An isoleucine set among glycine-rich loops is the most distinctive residue of the site examined here, on a polymer-forming cytoskeletal protein from Rhizobium. The binder is a helical miniprotein of 71 residues. All structures and binding effects described below are computed predictions, and none has been measured.

Target sequence: MDDLNANIDGSIVLDRDVRFFGSVAGTLTVPAGRRFELHGSVGKDLIVEKGAAAIVAGIVHGTLINKGGDVLLTGVAERLEDRDPARPTRREAVS

Starting binder sequence: SNRKKADMLAEIRAVLTENGYDPEAWVEIVRVVAQGGLEDKDLEKIMKILREAGYSEDVVEKVREIFEKYR

A model of the two together, with the target as the first chain:
């Protein structure tokens, strides 16, 4: 898994497993078979495909769209959309 | 609300970026905001994180003002 601290002006579809500390202005997509850790920010949507895995510990300013991946949300997303009711996004308890 | 938390964090990140962005401090601050109820104890944790990371008291005060704006 690669550690990446970059500012990306547009949208990106991951082509490797990434731990991300930077910012994406647009939408970030985690394709099937990929693992992703968000510690930075996504300016629009974060899309997690079926068969992907994500730990969302940073900020999603738009919607965290979970299409059926293995998703843990410990950070902040403005909106959450689970599109596969059998595989909802998991959250840590807030204290 | 999640909107308030996201907006708060965006402003805090901007302050850190202007004053020497520290990714480890940032991750810890996000965790405090995400997991807390935006209470005095959460602010105290954030200020401690900033001071331990070496940010000036001017930065600490700016972040405190942002926190109070959104709580």
């Amino acid at each position: 898994m690669d550690d990446l601290n970059a500012n990306i002006d547009g949208s990106i579809v991951l082509d490797r497993d990434v731990r991300f500390f930077g910012s994406v202005a647009g939408t970030l997509t985690v394709p099937a078979g990929r693992r992703f850790e968000l510690h930075g920010s996504v300016g629009k949507d974060l899309i997690v495909e079926k068969g992907a895995a994500a730990i969302v510990a940073g900020i999603v300013h738009g919607t965290l769209i979970n299409k059926g991946g293995d998703v843990l949300l410990t950070g902040v997303a403005e909106r959450l959309e689970d599109r596969d009711p059998a595989r909802p996004t998991r959250r840590e308890a807030v204290s | 609300s999640n909107r308030k938390k996201a907006d708060m964090l965006a402003e805090i990140r901007a302050v850190l970026t202007e004053n020497g962005y520290d990714p480890e401090a940032w991750v810890e601050i996000v965790r405090v905001v995400a997991q807390g109820g935006l209470e005095d104890k959460d602010l105290e944790k954030i200020m401690k994180i900033l001071r331990e990371a070496g940010y000036s008291e001017d930065v600490v005060e700016k972040v405190r003002e942002i926190f109070e704006k959104y709580r």

Each variant is made from, and compared with, the best design so far, called the template. The first template is the starting binder, which the model cannot place reliably on the target.

## Variant 1: position 9

Leu9→Gln, in the binder's first helix, is predicted to weaken binding. A hydrophobic side chain gives way to a polar amide, but neither design has a dependable pose, so contacts cannot explain the result.

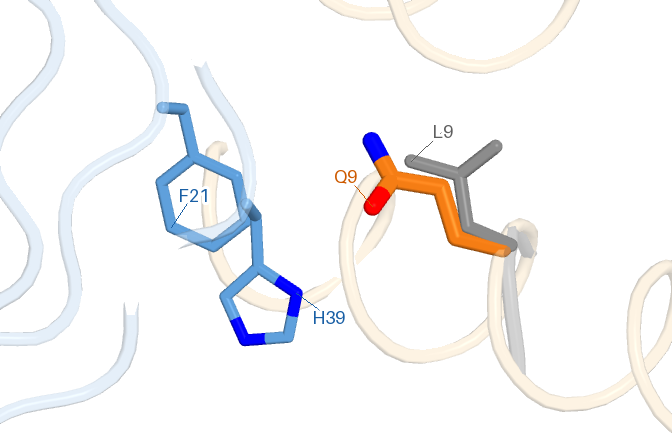
Leu9→Gln near target Phe21 and His39, with the old binder laid onto the new pose, the old side chain gray, the new one orange and target residues blue. Each close-up shows one of several predicted models, with close polar atoms joined by dashes; only those that persist from model to model count as bonds in the text.

## Variant 2: positions 2, 3, 6 and 30

Computed binding goes down with Asn2→Gln + Arg3→Leu + Ala6→Lys + Val30→Leu. The mutations move a positive charge along helix 1 and enlarge a side chain in helix 2. The binder's placement remains uncertain, and no single mutation can be blamed.

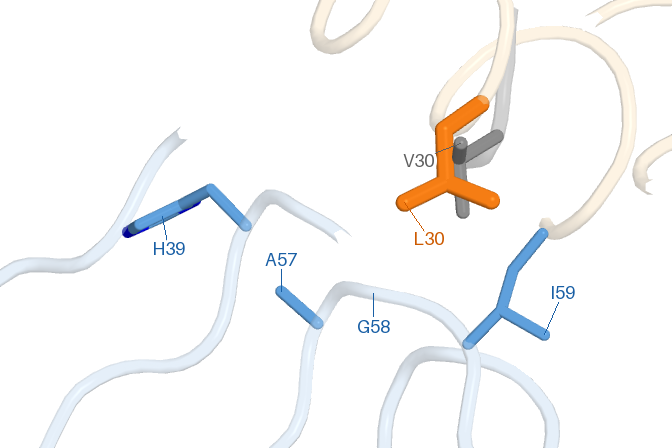
Val30→Leu beside target His39, Ala57, Gly58 and Ile59.

## Variant 3: positions 6, 10, 13 and 42

Ala6→Val + Ala10→Met + Arg13→Met + Asp42→Glu gives a better predicted binder, which becomes the template. A well-defined pose appears, with helix 1 against the target. Binder Val6 touches target Ile59, His61, Val76 and Glu78, Met10 lies across Ser41, Ile59 and His61, and Met13 reaches Gly40. Binder Glu42, in helix 3, makes no consistent contact.

Positions 6, 10 and 13 share a helical face, so the likely gain is a hydrophobic strip that covers target Ile59, although the individual contributions are not separated.

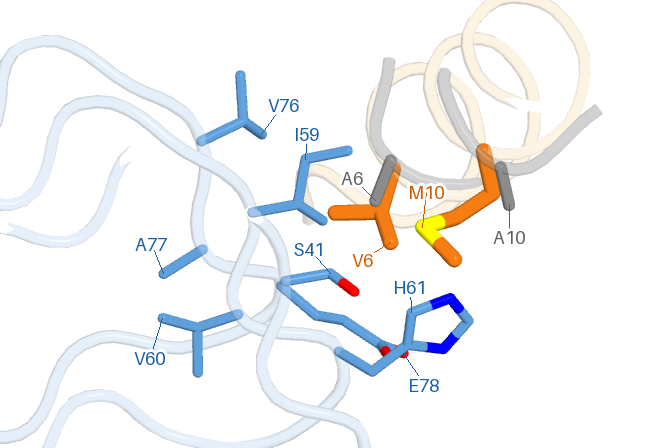
Ala6→Val + Ala10→Met with target Ser41, Ile59, His61, Val76 and Glu78.

## Variant 4: positions 1, 6, 10 and 21

With Ser1→Tyr + Val6→Leu + Met10→His + Tyr21→Ala, the design is far less likely to bind, by the model, and loses its defined pose. In the template, Val6 and Met10 both cover target Ile59 and His61, whereas the loop residue Tyr21 only grazes target Phe21 and His39, and Ser1 has no lasting contact. Disruption of the helix 1 strip is therefore a plausible cause.

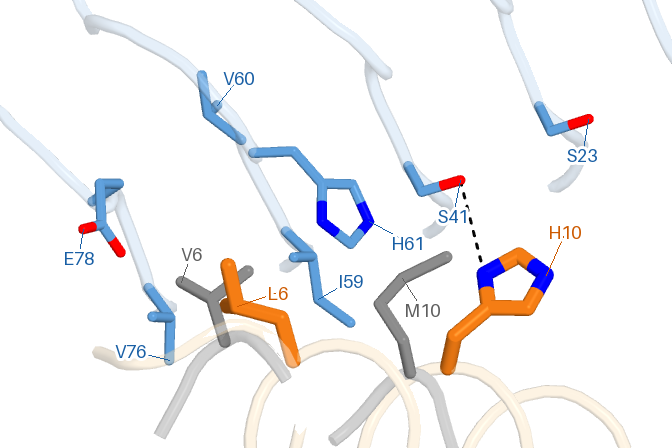
Val6→Leu + Met10→His near target Ser41, Ile59, His61 and Val76.

## Variant 5: positions 6, 9, 10 and 64

The predicted effect of Val6→Leu + Leu9→Ala + Met10→Leu + Arg64→Lys is strongly negative. Three side chains that meet target Ile59 change together, along with a helix 4 residue lacking stable contacts, and no reliable pose survives. All three remain hydrophobic, which suggests that shape and volume also matter. Leu6 recurs from the previous variant, but neither case isolates it.

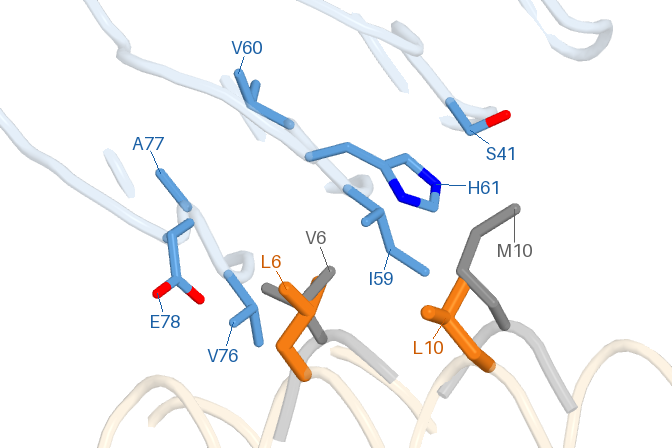
Val6→Leu + Met10→Leu near target Ser41, Ile59, His61 and Val76.

## Variant 6: positions 22, 34, 35 and 47

Asp22→Thr + Ala34→Lys + Gln35→Asn + Met47→Glu makes a poorer predicted binder, with uncertain placement. In the template's helix 2, Ala34 rests on target Gly75 and Gln35 hydrogen-bonds to target Glu92, while binder positions 22 and 47 have no persistent contact. Lysine may crowd the close approach to the glycine, and the shorter asparagine may fall short of the glutamate.

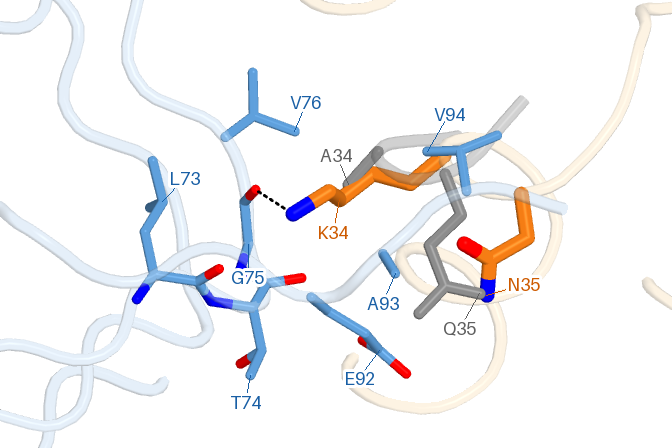
Ala34→Lys + Gln35→Asn beside target Thr74, Gly75, Glu92 and Val94.

## Variant 7: position 9

Leu9→Glu sends computed binding sharply down. The leucine sits against target Ile59 and Val76, and with glutamate the model no longer settles on a pose. Burying a carboxylate between two hydrocarbon side chains would cost it its water without supplying a polar partner, which probably explains the loss. The earlier result with glutamine is consistent with a hydrophobic preference here.

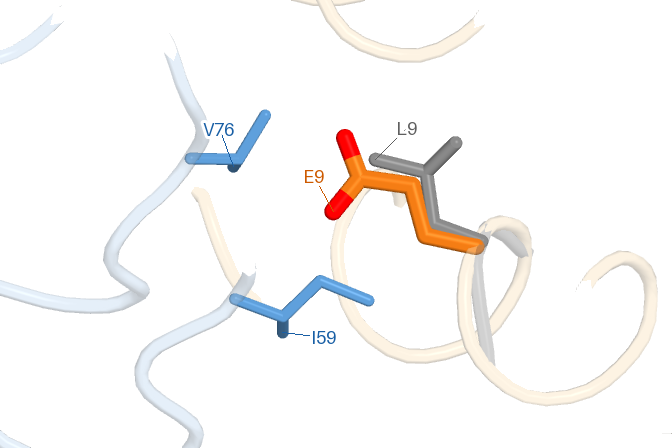
Leu9→Glu, with the variant laid onto the earlier design's pose, beside target Ile59 and Val76.

## Variant 8: positions 2, 5, 21 and 31

Asn2→Thr + Lys5→Gln + Tyr21→Asp + Arg31→Gln is predicted to weaken binding greatly, and leaves the pose unresolved. In the template, Asn2 hydrogen-bonds to the backbone of target Ala77, and Arg31 forms a salt bridge with target Glu92. Binder Lys5 and Tyr21 make only glancing contacts. Glutamine cannot keep the charge pair and threonine may miss the backbone, so two polar anchors may be lost at once.

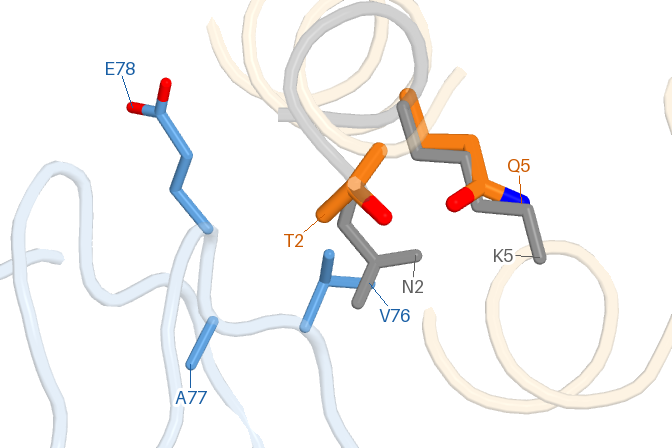
Asn2→Thr + Lys5→Gln near target Val76, Ala77 and Glu78.

## Variant 9: position 26

Trp26→Phe, in helix 2, sends computed binding sharply up and is carried forward. Tryptophan contacts target Ile59 and donates a hydrogen bond to the backbone of target His39. Phenylalanine keeps the Ile59 contact and gives up the bond.

Elsewhere, binder Asp7 gains a hydrogen bond to target His61, binder Tyr21 gains one to the backbone of target Phe21, and binder Val30 now meets target Gly58. The smaller ring probably lets both helices seat better, outweighing the lost bond.

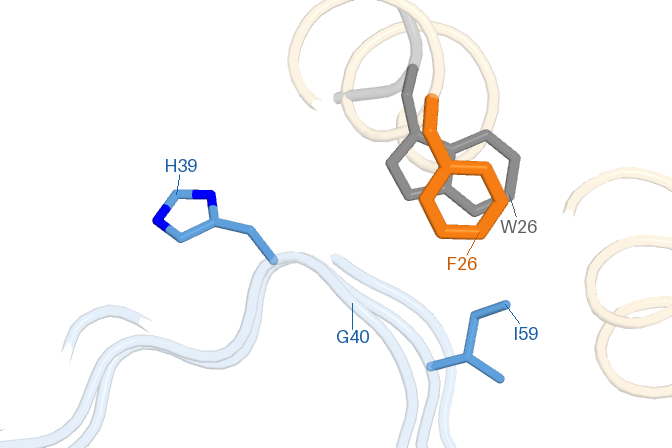
Trp26→Phe with target His39, Gly40 and Ile59.

## Variant 10: position 34

Ala34→His yields a much poorer predicted binder that the model cannot dock with confidence. The alanine's methyl group lies on target Gly75. Because glycine has no side chain, helix 2 can come close to the target backbone here, apparently too close for an imidazole ring.

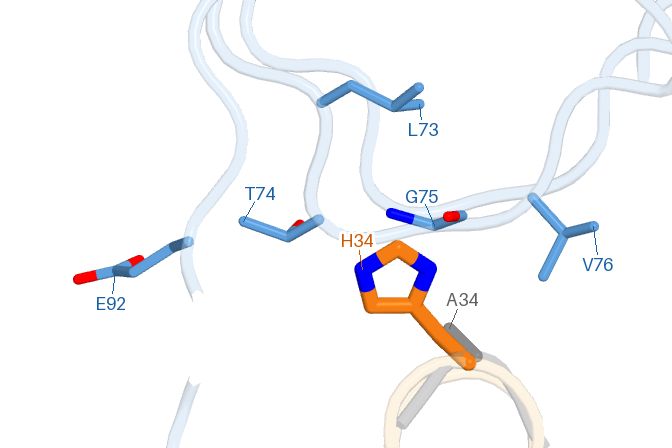
Ala34→His near target Thr74, Gly75, Val76 and Glu92.

## Variant 11: positions 3, 23, 30 and 35

For Arg3→Lys + Pro23→Asp + Val30→Ala + Gln35→Ala, the predicted effect is negative. Lys3 still touches target Glu78 but lacks arginine's salt bridge. Ala30 only brushes the target where valine rested on Gly58 and Gly75, and Ala35 exchanges the hydrogen bond to target Glu92 for contact with Val94. Asp23 stays against target Phe21 and adds a hydrogen bond to His39.

Binder Lys5 and Val27 also gain contacts and Tyr21 switches backbone partners, while Asp7 loses its bond to target His61. The additions seem not to repay the losses.

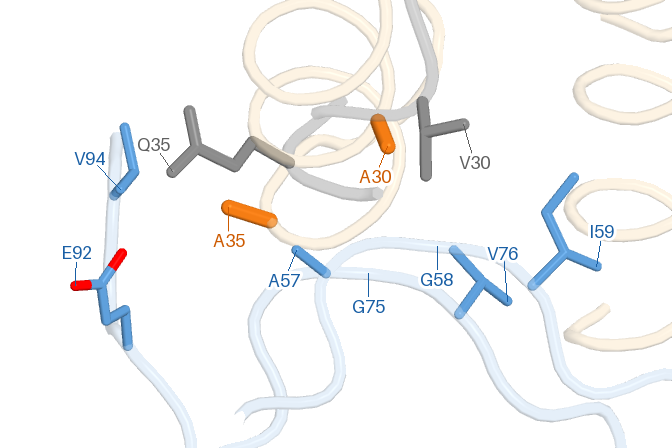
Val30→Ala + Gln35→Ala with target Gly58, Gly75, Glu92 and Val94.

## Variant 12: position 30

By the model, Val30→Met makes the design much less likely to bind, and no clear pose remains. Valine fits against target Gly58 and Gly75, a surface made of backbone. Methionine is also hydrophobic but longer, and probably holds helix 2 away.

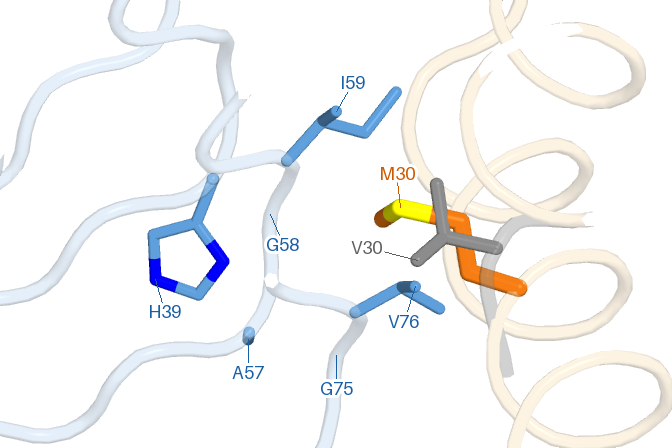
Val30→Met beside target Ala57, Gly58, Ile59 and Gly75.

## Variant 13: positions 2, 7, 27 and 35

Computed binding falls steeply with Asn2→Arg + Asp7→Asn + Val27→Arg + Gln35→Asn, although many contacts persist. Arg2 bonds to the target backbone at Ala77 and Glu78, Asn7 keeps the bond to target His61, and Arg27 lies on target His39 as valine did.

However, position 2 leaves target Val76, Asn35 lacks the bond to target Glu92, and Met13 comes off target Gly40. These losses, or the cost of confining two arginines, may contribute, but the contacts do not fully explain so large a drop.

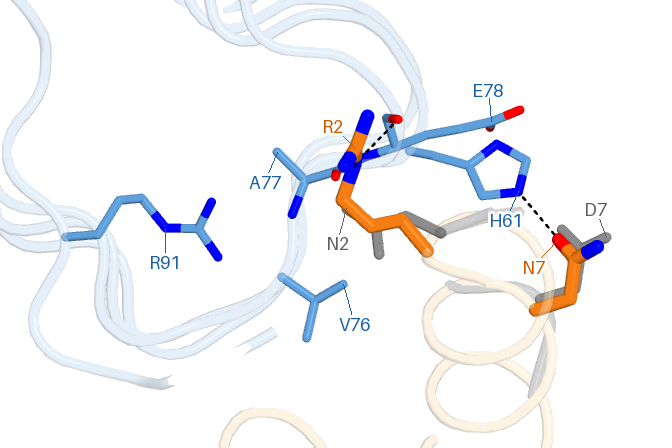
Asn2→Arg + Asp7→Asn with target His61, Val76, Ala77 and Glu78.

## Variant 14: position 2

Asn2→Gln is predicted to weaken binding. Asparagine touches target Val76 and Glu78 and hydrogen-bonds to the Ala77 backbone, whereas glutamine retains only the Glu78 contact. Binder Met13 also leaves target Gly40. Both side chains carry an amide, so the extra methylene probably puts that group out of register with its partner.

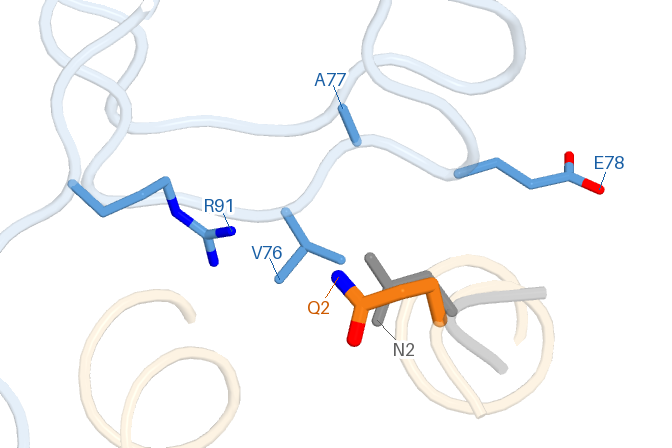
Asn2→Gln near target Val76, Ala77 and Glu78.

## Variant 15: position 3

Arg3→Leu produces a poorer predicted binder. Leucine still lies against target Glu78 but cannot form arginine's salt bridge, and binder Met13 again loses target Gly40. Charge pairing near the start of helix 1 appears to add something that simple contact does not.

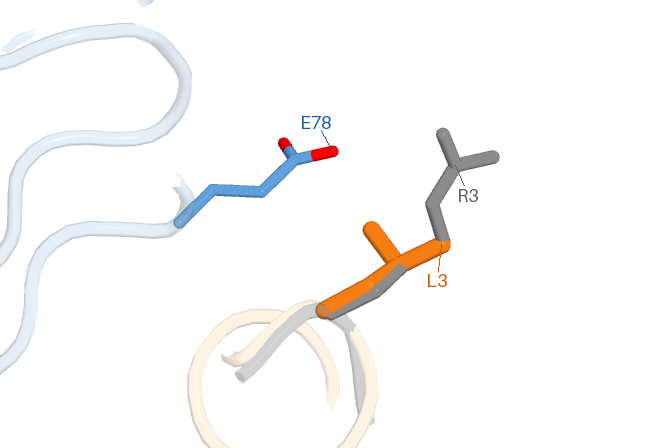
Arg3→Leu beside target Glu78.

## Variant 16: position 30

Val30→Tyr has a strongly negative predicted effect, and the binder's position becomes uncertain. A phenol ring is presumably too large for the space valine occupies over target Gly58 and Gly75. Together with methionine, and less directly alanine, this points to a narrow size preference.

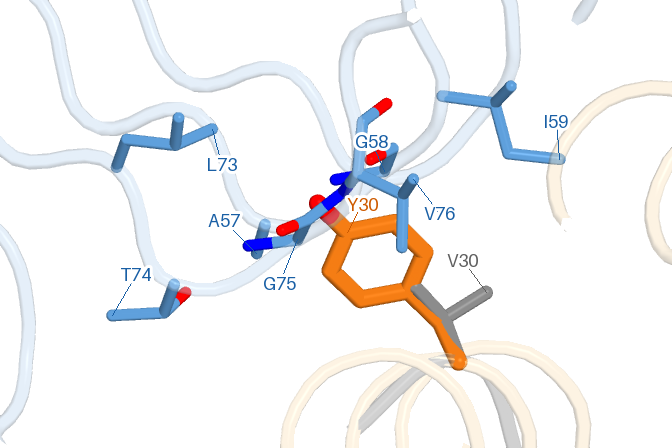
Val30→Tyr, with the variant laid onto the earlier design's pose, near target Gly58, Ile59 and Gly75.

## Variant 17: position 21

Tyr21→Phe, in the loop between the first two helices, is predicted to strengthen binding and enters the template. The tyrosine's hydrogen bond to the backbone of target Phe21 disappears, and the new ring only skims target Phe21 and His39. Meanwhile, binder Val27 gains contact with target Ala57. Removing the hydroxyl may allow helix 2 to settle, since the ring's own contacts do not account for the gain.

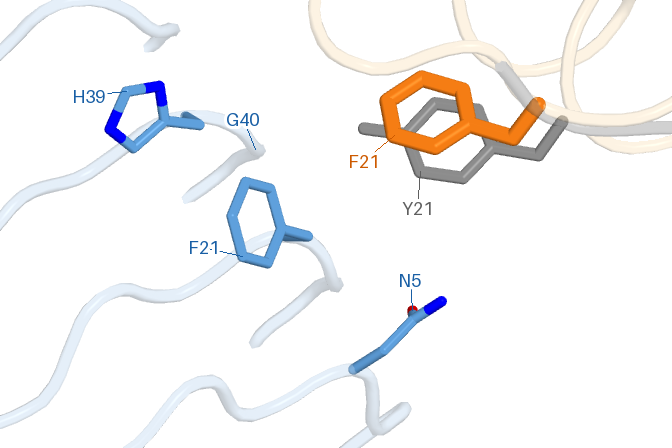
Binder Tyr21→Phe with target Asn5, Phe21, His39 and Gly40.

## Variant 18: positions 6, 27, 34 and 35

Val6→Ile + Val27→Lys + Ala34→Lys + Gln35→Gly gives a far poorer predicted binder. Ile6 keeps valine's contacts and adds target His61, and Lys34 bonds to the backbone of target Thr74 and Gly75. In contrast, Lys27 abandons target His39 and Ala57, and Gly35 loses the bond to target Glu92.

Binder Asn2, Leu9 and Phe26 each lose a contact, and Arg3, despite a new backbone hydrogen bond, approaches the like-charged target Arg79. The interface seems to shift unfavorably, and glycine may also destabilize helix 2.

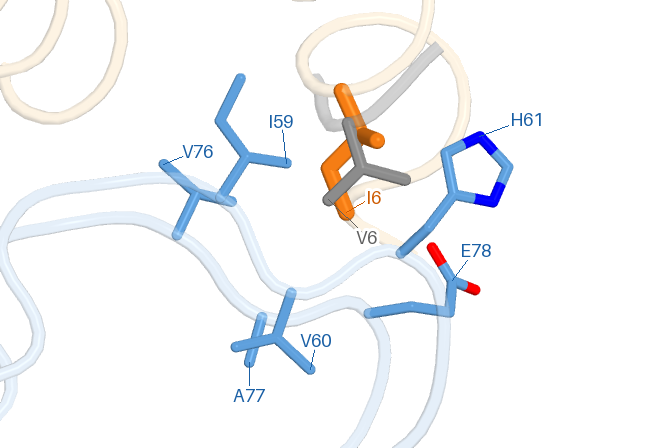
Val6→Ile among target Ile59, His61, Val76, Ala77 and Glu78.

## Variant 19: position 10

Met10→Asp leaves computed binding essentially unchanged, and the template keeps methionine. Aspartate gives up target Ser41 and Ile59 but stays on His61 and hydrogen-bonds to it, while binder Asp7 loses its own bond to that histidine. Binder Val6 and Phe26 each shed a contact, and Arg3 nears target Arg79. The new bond may offset these changes, suggesting that position 10 tolerates a polar group with a suitable partner.

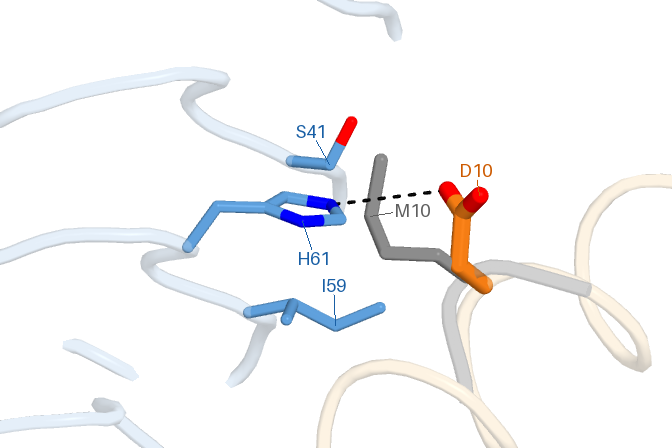
Met10→Asp with target Ser41, Ile59 and His61.

## The resulting design

Variant 17 is the best design overall and a far better predicted binder than the start, with a confidently modelled interface. It carries Ala6→Val + Ala10→Met + Arg13→Met + Tyr21→Phe + Trp26→Phe + Asp42→Glu.

Final binder sequence: SNRKKVDMLMEIMAVLTENGFDPEAFVEIVRVVAQGGLEDKELEKIMKILREAGYSEDVVEKVREIFEKYR

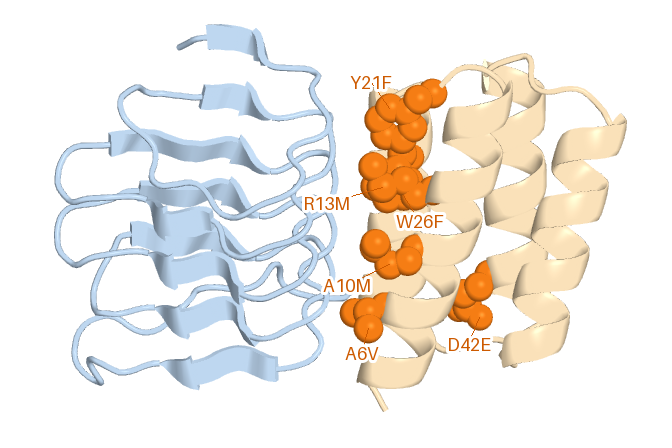
The final complex, with the target pale blue, the binder pale orange and side chains that differ from the start shown as orange spheres.

The predictions favor a hydrophobic cover over target Ile59 and its neighbors, supplied by binder Val6, Leu9, Met10, Met13 and Phe26. Single mutations support leucine over a polar residue at position 9, and phenylalanine over tryptophan at 26 and over tyrosine at 21, in both cases at the price of a hydrogen bond. Position 10 is more permissive, accepting an aspartate that engages target His61.

Along helix 2, the model prefers compact side chains: Val27 on target His39 and Ala57, and Val30 and Ala34 over the patch formed by target Gly58 and Gly75. At the rim it favors polar groups of matching reach, with Asn2 at the target's Ala77 backbone, Arg3 beside Glu78 and, on less direct evidence, Asp7 at His61 and Arg31 and Gln35 at Glu92. The changes most clearly to be avoided, by these predictions, are a carboxylate at binder position 9 and added bulk at positions 30 and 34.